# A nanobody against a DUF7793 protein, mutation by mutation

The starting design is a nanobody that sits across loops and helix residues of a DUF7793 domain-containing protein from Archangiaceae, using all three CDRs and part of its framework.

Target sequence: MEVRSQSIWRDGDGIIRAKMKPGIEIGLEDAREAVRAIAGLCEGIQRPVLVDMTALRAMDRAARVYFAGPETAQVESAAALIVSSPLTRAIGNFFMGLNKPLFPTRLFTSEAEALAWLKTFLR

Starting nanobody: QVQLVETGGGLVQPGGSLRLSCTASGFLDRVNSMTWYRQAPGKQRELVAVIQLTADWTNYTDSVRGRFTISRDNTKNMVYLQMNSLKPEDTAVYYCNVPFNTSWGQGTQVTVSS

Folding the sequences together gives this model.
């Protein structure tokens, strides 16, 4: 499904995939919209999420706080963040260190490694 | 549906300790985490601590970090909240819940007063 900031779908293994749209800058309402979409795809089960951040330009503080917070933790059992540049790595590191997500979160540069890690959270 | 029963609350002096228990029953096959919340009078319910059931992972809201410990009994459907160094601002009704569950328990009252 498509929201303003990203494409979101559930794959065949039950992992939620989120791909940031090119050049996007994410605000609070974008974060709320994304979490609502993820919740709909969860079908009543917390699920691991792979987030492809490689196209992301910026994410404001309110959005980071929301993504790290209790509402997101209701729907995400874990998050793997795909980063590719100094910019996206810096955003990911700030998220990890400053916002302290309420669910397991890791940065990756390899989708295959991220998916392998996320599969350990499937029930 | 999951049913939650919270126990272990009470009246303690500042600096004291309490251990809360959360017993869960019902269909738990797909529950990945359990969370303690609290609600003080006139305030919104807030997250206190979360534990993953599928990994060795916990986290806490900043106001309780270092003082509270969430844990579970792997042989039972029970989760605990050990509360040490209690402060008057910890006074609240404490609840536990699981993701996507809309049926809240009665909660257990914690009162920290001299």
């Amino acid at each position: 499904m498509e929201v303003r900031s990203q494409s979101i779908w559930r794959d065949g293994d039950g992992i939620i995939r989120a791909k940031m749209k090119p050049g996007i800058e994410i605000g609070l309402e974008d974060a709320r919209e994304a979490v609502r979409a993820i919740a709909g795809l969860c079908e009543g089960i917390q699920r691991p999420v792979l987030v492809d951040m490689t196209a992301l330009r910026a994410m404001d503080r309110a959005a980071r706080v929301y993504f790290a917070g209790p509402e997101t933790a209701q729907v995400e059992s874990a998050a793997a963040l795909i980063v590719s540049s100094p910019l996206t790595r810096a955003i990911g590191n700030f998220f990890m260190g400053l916002n302290k997500p309420l669910f397991p979160t890791r940065l990756f540069t390899s989708e295959a490694e991220a998916l392998a890690w996320l599969k350990t959270f499937l029930r | 549906q999951v049913q939650l029963v919270e126990t272990g609350g009470g009246l303690v002096q500042p600096g004291g300790s309490l251990r809360l228990s959360c017993t869960a029953s019902g269909f738990l096959d797909r529950v990945n985490s359990m969370t303690w919340y609290r609600q003080a009078p006139g305030k919104q319910r807030e997250l206190v601590a979360v534990i993953q059931l599928t990994a060795d992972w916990t986290n806490y809201t900043d106001s309780v970090r270092g003082r509270f410990t969430i844990s579970r009994d792997n042989t039972k459907n029970m989760v605990y909240l050990q509360m040490n160094s209690l402060k008057p601002e910890d006074t609240a009704v404490y609840y536990c819940n699981v993701p996507f569950n809309t049926s809240w328990g009665q909660g257990t009252q914690v009162t920290v007063s001299s």

The binder's CDR1 meets target Ile45, Gln46 and Arg123, while CDR2 covers the target's hydrophobic stretch from Leu102 to Pro104. CDR3 rests against target Cys42, Gly44 to Gln46, Gln74 and Val75. Numbering is sequential along each chain and follows no antibody scheme.

All structures and binding effects here are computed predictions, not experimental measurements. Each step mutates the working design, meaning the best binder so far.

## Step 1: Q52H and W57F

Binder Gln52 touches target Pro104, and binder Trp57 covers target Leu102, Phe103 and Pro104. What do Q52H and W57F do?

Predicted binding is essentially unchanged, so the working design stays. His52 adds target Ser77 and Phe57 keeps the tryptophan's partners, but some contacts elsewhere disappear. Gains and losses may cancel.

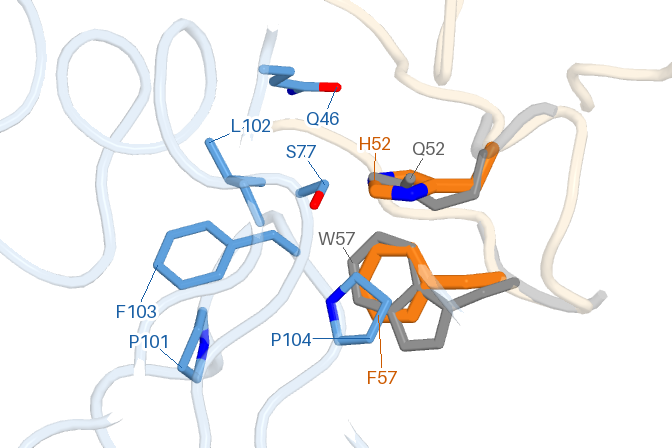
Q52H and W57F near target Ser77 and Leu102 to Pro104, with old side chains gray, new ones orange and target residues blue. The close-ups each come from a single predicted structure, whose polar contacts are dashed; only those that persist from model to model count as bonds in the text.

## Step 2: S33K and P99A

Binder Ser33 hydrogen-bonds to target Gln46, and binder Pro99 rests on the same residue. How does the design respond to S33K with P99A?

Computed binding goes down sharply, and both are discarded. The nanobody has no reliable placement. Lysine may crowd Gln46, or alanine may loosen CDR3.

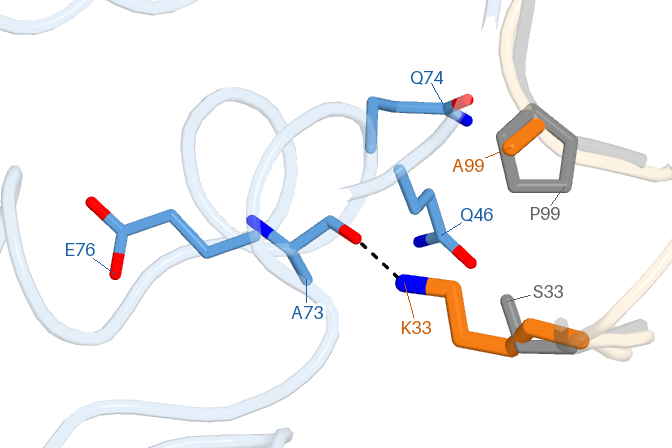
S33K and P99A beside target Gln46 and Gln74.

## Step 3: L53R and F100Y

Binder Leu53 grazes target Arg123, while binder Phe100 lies against target Cys42, Gly44, Ile45, Gln46 and Val75. What follows from L53R and F100Y?

Predicted binding is reduced, and neither is kept. Arg53 finds no steady partner. Tyr100 retains the backbone hydrogen bond to target Gln74 but leaves Cys42, Gln46 and Val75. Its hydroxyl may suit this largely nonpolar patch poorly, though the arginine could also matter.

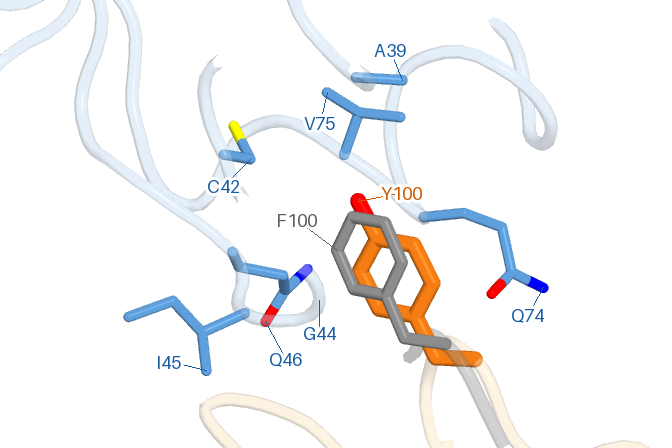
F100Y among target Cys42, Gly44, Ile45, Gln74 and Val75.

## Step 4: V50I

Binder Val50 touches target Leu102. Does the extra carbon of V50I matter?

Computed binding goes up, and V50I enters the working design. Ile50 only brushes target Ala73, Gln74 and Leu102, but binder Thr35 gains a hydrogen bond to target Gln74. The benefit may come from the surrounding interface settling differently.

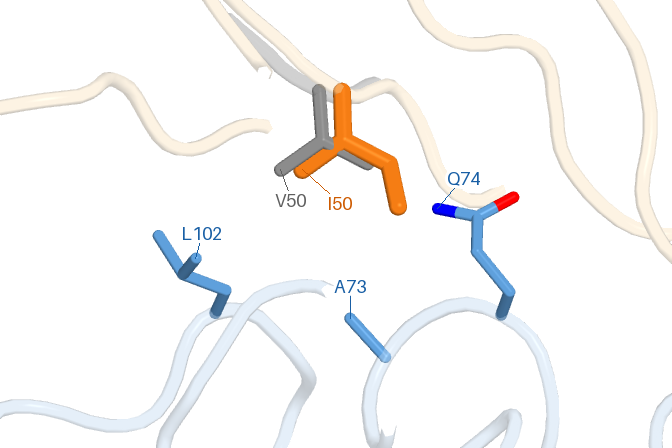
V50I facing target Ala73, Gln74 and Leu102.

## Step 5: N32T and Q52F

Binder Asn32 bonds to the backbone of target Gln46 and touches Arg123; binder Gln52 meets target Ser77 and Pro104. What happens with N32T and Q52F?

Predicted binding is improved, and both carry forward. Thr32 hydrogen-bonds to Gln46 and still touches Arg123, while Phe52 adds target Phe103. The ring plausibly extends the hydrophobic packing, although this step cannot divide the credit.

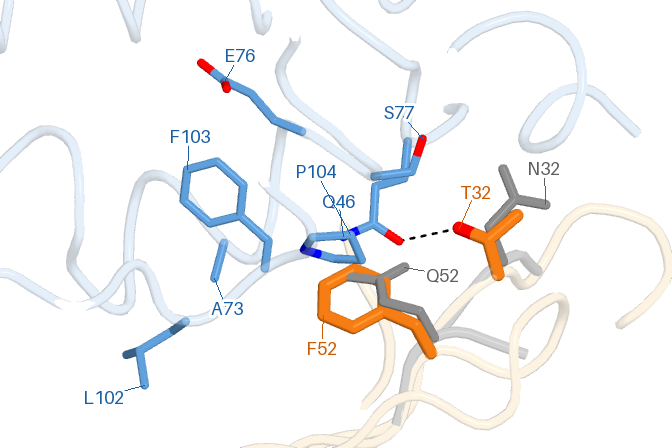
N32T and Q52F near target Gln46, Ser77, Phe103 and Pro104.

## Step 6: F52Q

Binder Phe52 now contacts target Ser77, Phe103 and Pro104. What if F52Q restores glutamine while binder Thr32 stays?

The reversal reduces predicted binding, so Phe52 remains. Glutamine keeps Ser77 and Pro104 but loses Phe103. This isolates a contribution from the phenylalanine, probably through nonpolar packing.

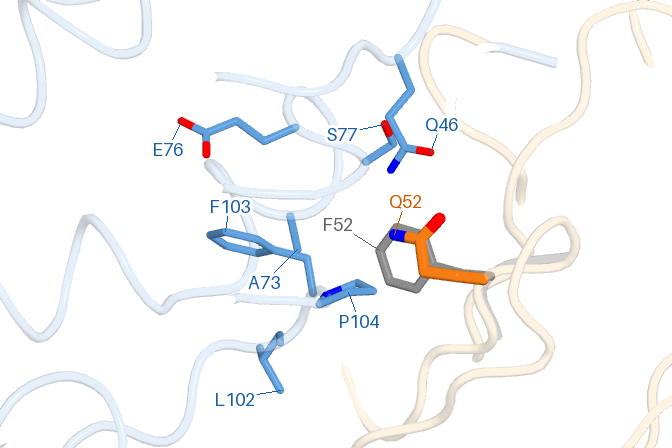
F52Q beside target Ser77, Phe103 and Pro104.

## Step 7: S33F and P99Q

Binder Ser33 bonds to target Gln46, and binder Pro99 touches target Gln46 and Gln74. How do S33F and P99Q fare?

Computed binding goes far down, and the pair is dropped. No dependable arrangement of the complex emerges. A ring may not fit in the serine's space, and CDR3 may miss the proline's rigidity.

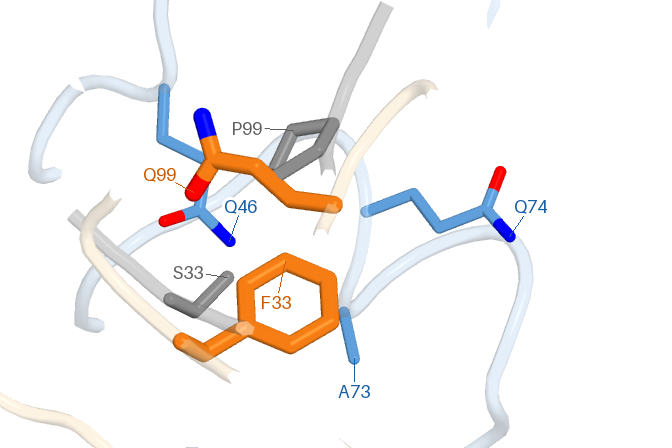
S33F and P99Q near target Gln46, Ala73 and Gln74.

## Step 8: T54Y and W57F

Binder Thr54 leans on target Arg123, and binder Trp57 covers target Leu102 to Pro104. What comes of T54Y with W57F?

The pair improves predicted binding and joins the working design. Both positions keep their partners, and binder Lys76 no longer sits near the like charge of target Arg123. Tyrosine may offer the arginine a broader surface, but neither mutation is tested alone.

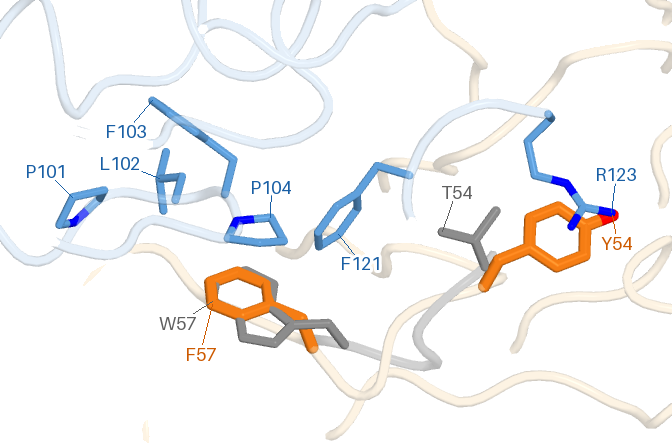
T54Y and W57F with target Leu102 to Pro104, Phe121 and Arg123.

## Step 9: N59I

Binder Asn59 hydrogen-bonds to the backbone of target Pro101 and touches Leu102. What does N59I change?

Predicted binding is greatly reduced, so asparagine stays. Ile59 still touches Leu102 but cannot make the bond, and binder Leu47 and Phe57 lose contact with Leu102. New hydrogen bonds to target Arg123 do not compensate. Asparagine likely holds this edge of the interface in register.

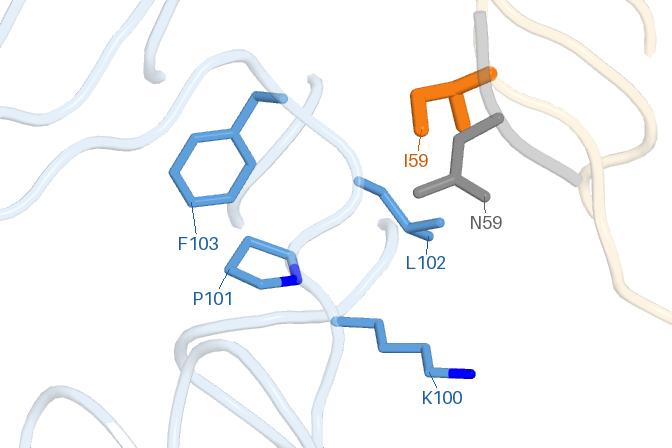
N59I beside target Lys100 to Phe103.

## Step 10: T32Q and P99L

Binder Thr32 bonds to target Gln46 and touches Arg123, while binder Pro99 rests on Gln46. Where do T32Q and P99L lead?

Computed binding goes down steeply, and the working design stands. The binder's position becomes uncertain. Either longer side chain could disturb the fit around Gln46.

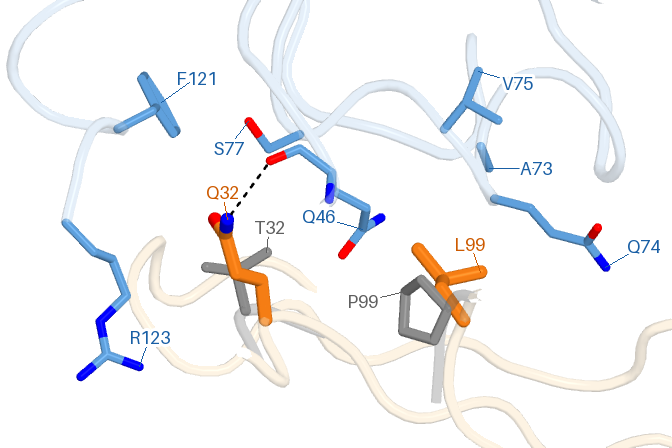
T32Q and P99L near target Gln46, Gln74 and Arg123.

## Step 11: Y54V and N59F

Binder Tyr54 lies against target Arg123, and binder Asn59 engages target Pro101 and Leu102. What is the effect of Y54V and N59F?

Predicted binding is reduced, and both are set aside. Val54 touches target Phe121 and Arg123. Phe59 keeps Leu102 but, like isoleucine, lacks the bond to Pro101, a likely cost. The contacts do not clearly explain why this loss is milder than in step 9.

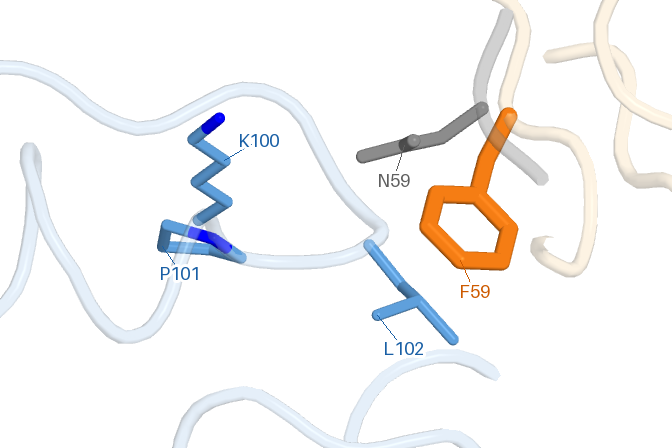
N59F next to target Lys100, Pro101 and Leu102.

## Step 12: P99Y and F100H

Binder Pro99 touches target Gln46, and binder Phe100 covers target Cys42, Gly44, Ile45 and Val75. How does CDR3 take P99Y and F100H?

There is a large drop in computed binding, and neither is adopted. Tyr99 spreads over target Gly44 to Gln46, Gln74 and Val75, while His100 keeps only Gly44. The tyrosine's new contacts apparently cannot replace the original pair's fit.

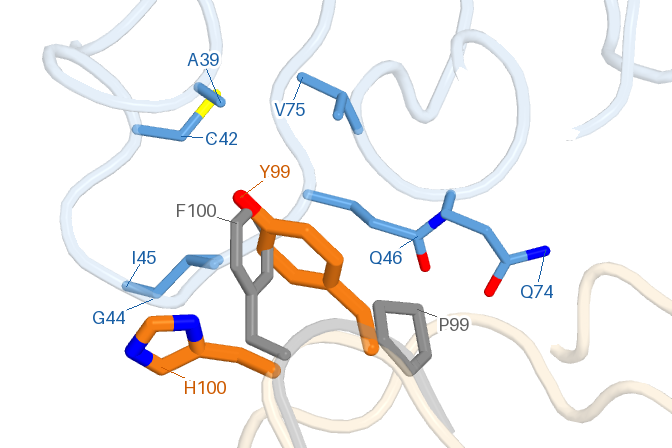
P99Y and F100H among target Cys42, Gly44 to Gln46, Gln74 and Val75.

## Step 13: P99G and F100L

With binder Pro99 still on target Gln46 and binder Phe100 reaching target Cys42, what do P99G and F100L do?

Computed binding goes down, so the original pair remains. Gly99 only skims target Gln46 and Gln74. Leu100 covers much of the ring's patch but misses Cys42. A floppier loop, a shorter reach or both may be responsible.

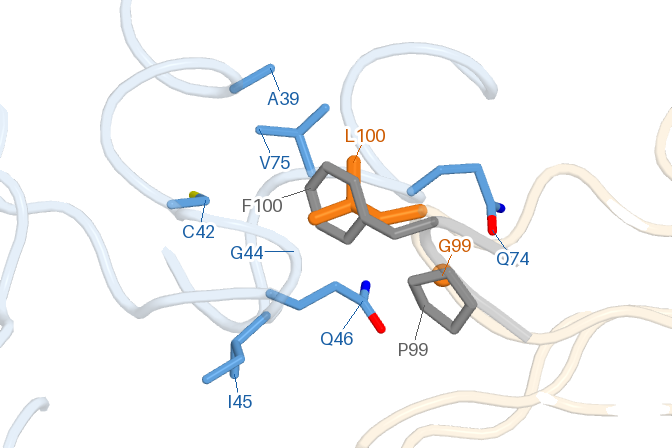
P99G and F100L near target Cys42, Ile45, Gln46 and Gln74.

## Step 14: P99R

Binder Pro99 sits against target Gln46. What does P99R do by itself?

It severely reduces predicted binding and is rejected. The nanobody cannot be placed with confidence, so a change here alone can upset the modelled interface. Proline's compact, rigid ring probably shapes CDR3 in a way that long, charged arginine cannot.

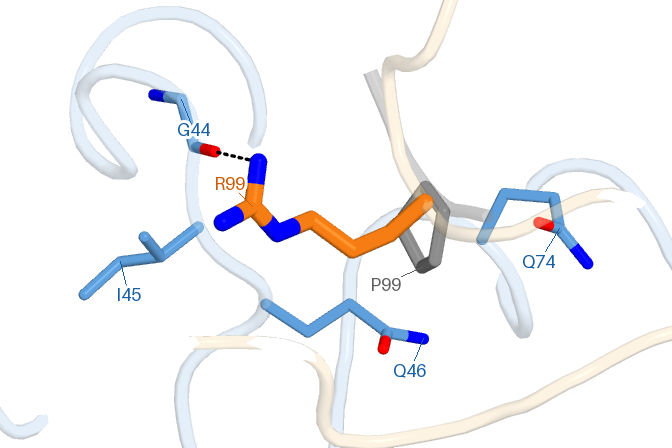
P99R beside target Gly44, Ile45, Gln46 and Gln74.

## Step 15: R30W and F52L

Binder Arg30 touches target Ile45, and binder Phe52 meets target Ser77, Phe103 and Pro104. What results from R30W with F52L?

Predicted binding is reduced, and neither carries forward. Trp30 stays on Ile45, while Leu52 keeps Pro104 and trades Ser77 and Phe103 for target Phe121. Losing Phe103 echoes step 6, although the tryptophan may share the cost.

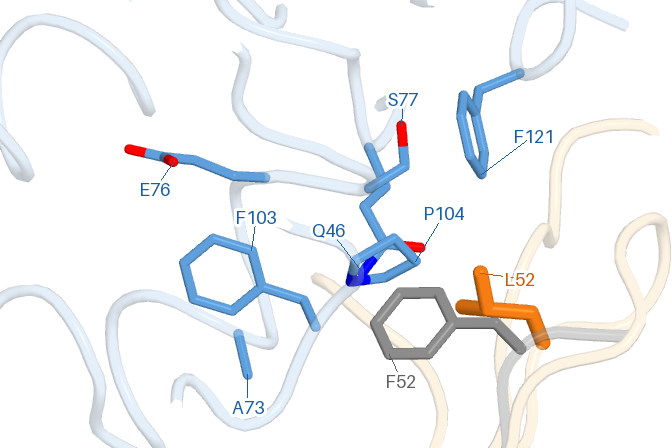
F52L near target Ser77, Phe103, Pro104 and Phe121.

## Step 16: S33I and F57G

Binder Ser33 bonds to target Gln46, and binder Phe57 lies over target Leu102 to Pro104. How do S33I and F57G turn out?

Computed binding goes down heavily, and both are discarded. No trustworthy binding geometry is found. Isoleucine removes a hydroxyl and glycine removes an entire ring, so either could explain the loss.

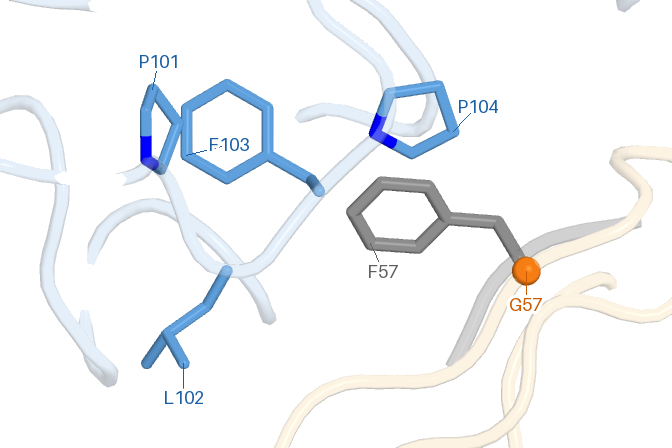
F57G, with the variant laid onto the earlier design's pose, beside target Pro101 to Pro104.

## The resulting design

The best design overall comes from step 8 and carries N32T, V50I, Q52F, T54Y and W57F. Its predicted binding is greatly improved over the start, and its interface is modelled with confidence.

Final nanobody: QVQLVETGGGLVQPGGSLRLSCTASGFLDRVTSMTWYRQAPGKQRELVAIIFLYADFTNYTDSVRGRFTISRDNTKNMVYLQMNSLKPEDTAVYYCNVPFNTSWGQGTQVTVSS

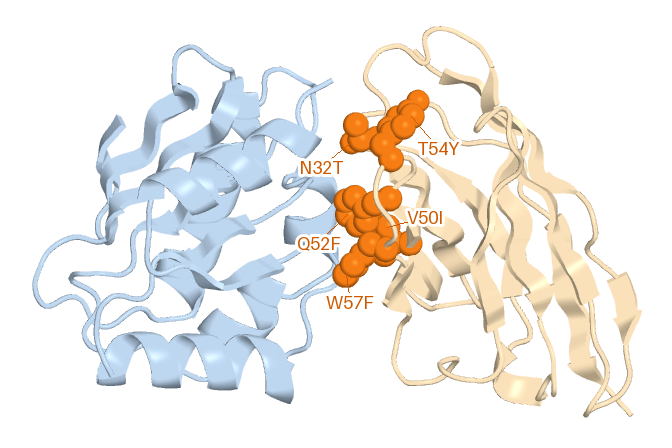
The final complex, with the target pale blue, the binder pale orange and side chains that differ from the start as orange spheres.

## What this target wants from a binder

Along target Leu102 to Pro104, the predictions favor hydrophobic cover from binder Ile50, Phe52 and an aromatic residue at 57, with binder Asn59 bonding to the backbone of target Pro101. Single mutations support the choices at 50, 52 and 59. Binder Tyr54, against target Arg123, is supported only in combination.

Around target Gln46, they favor compact binder residues: Thr32 and Ser33 for hydrogen bonds, and Pro99 for shape. Binder Phe100 suits the patch formed by target Cys42, Gly44, Ile45 and Val75, while the hydroxyls of binder Thr35 and Tyr37 serve target Gln74.

The predictions argue against hydrophobic replacements for binder Asn59 and against arginine at 99. Every variant that replaces binder Ser33, Pro99 or Phe100 also loses predicted binding, though nearly all of that evidence comes from paired mutations.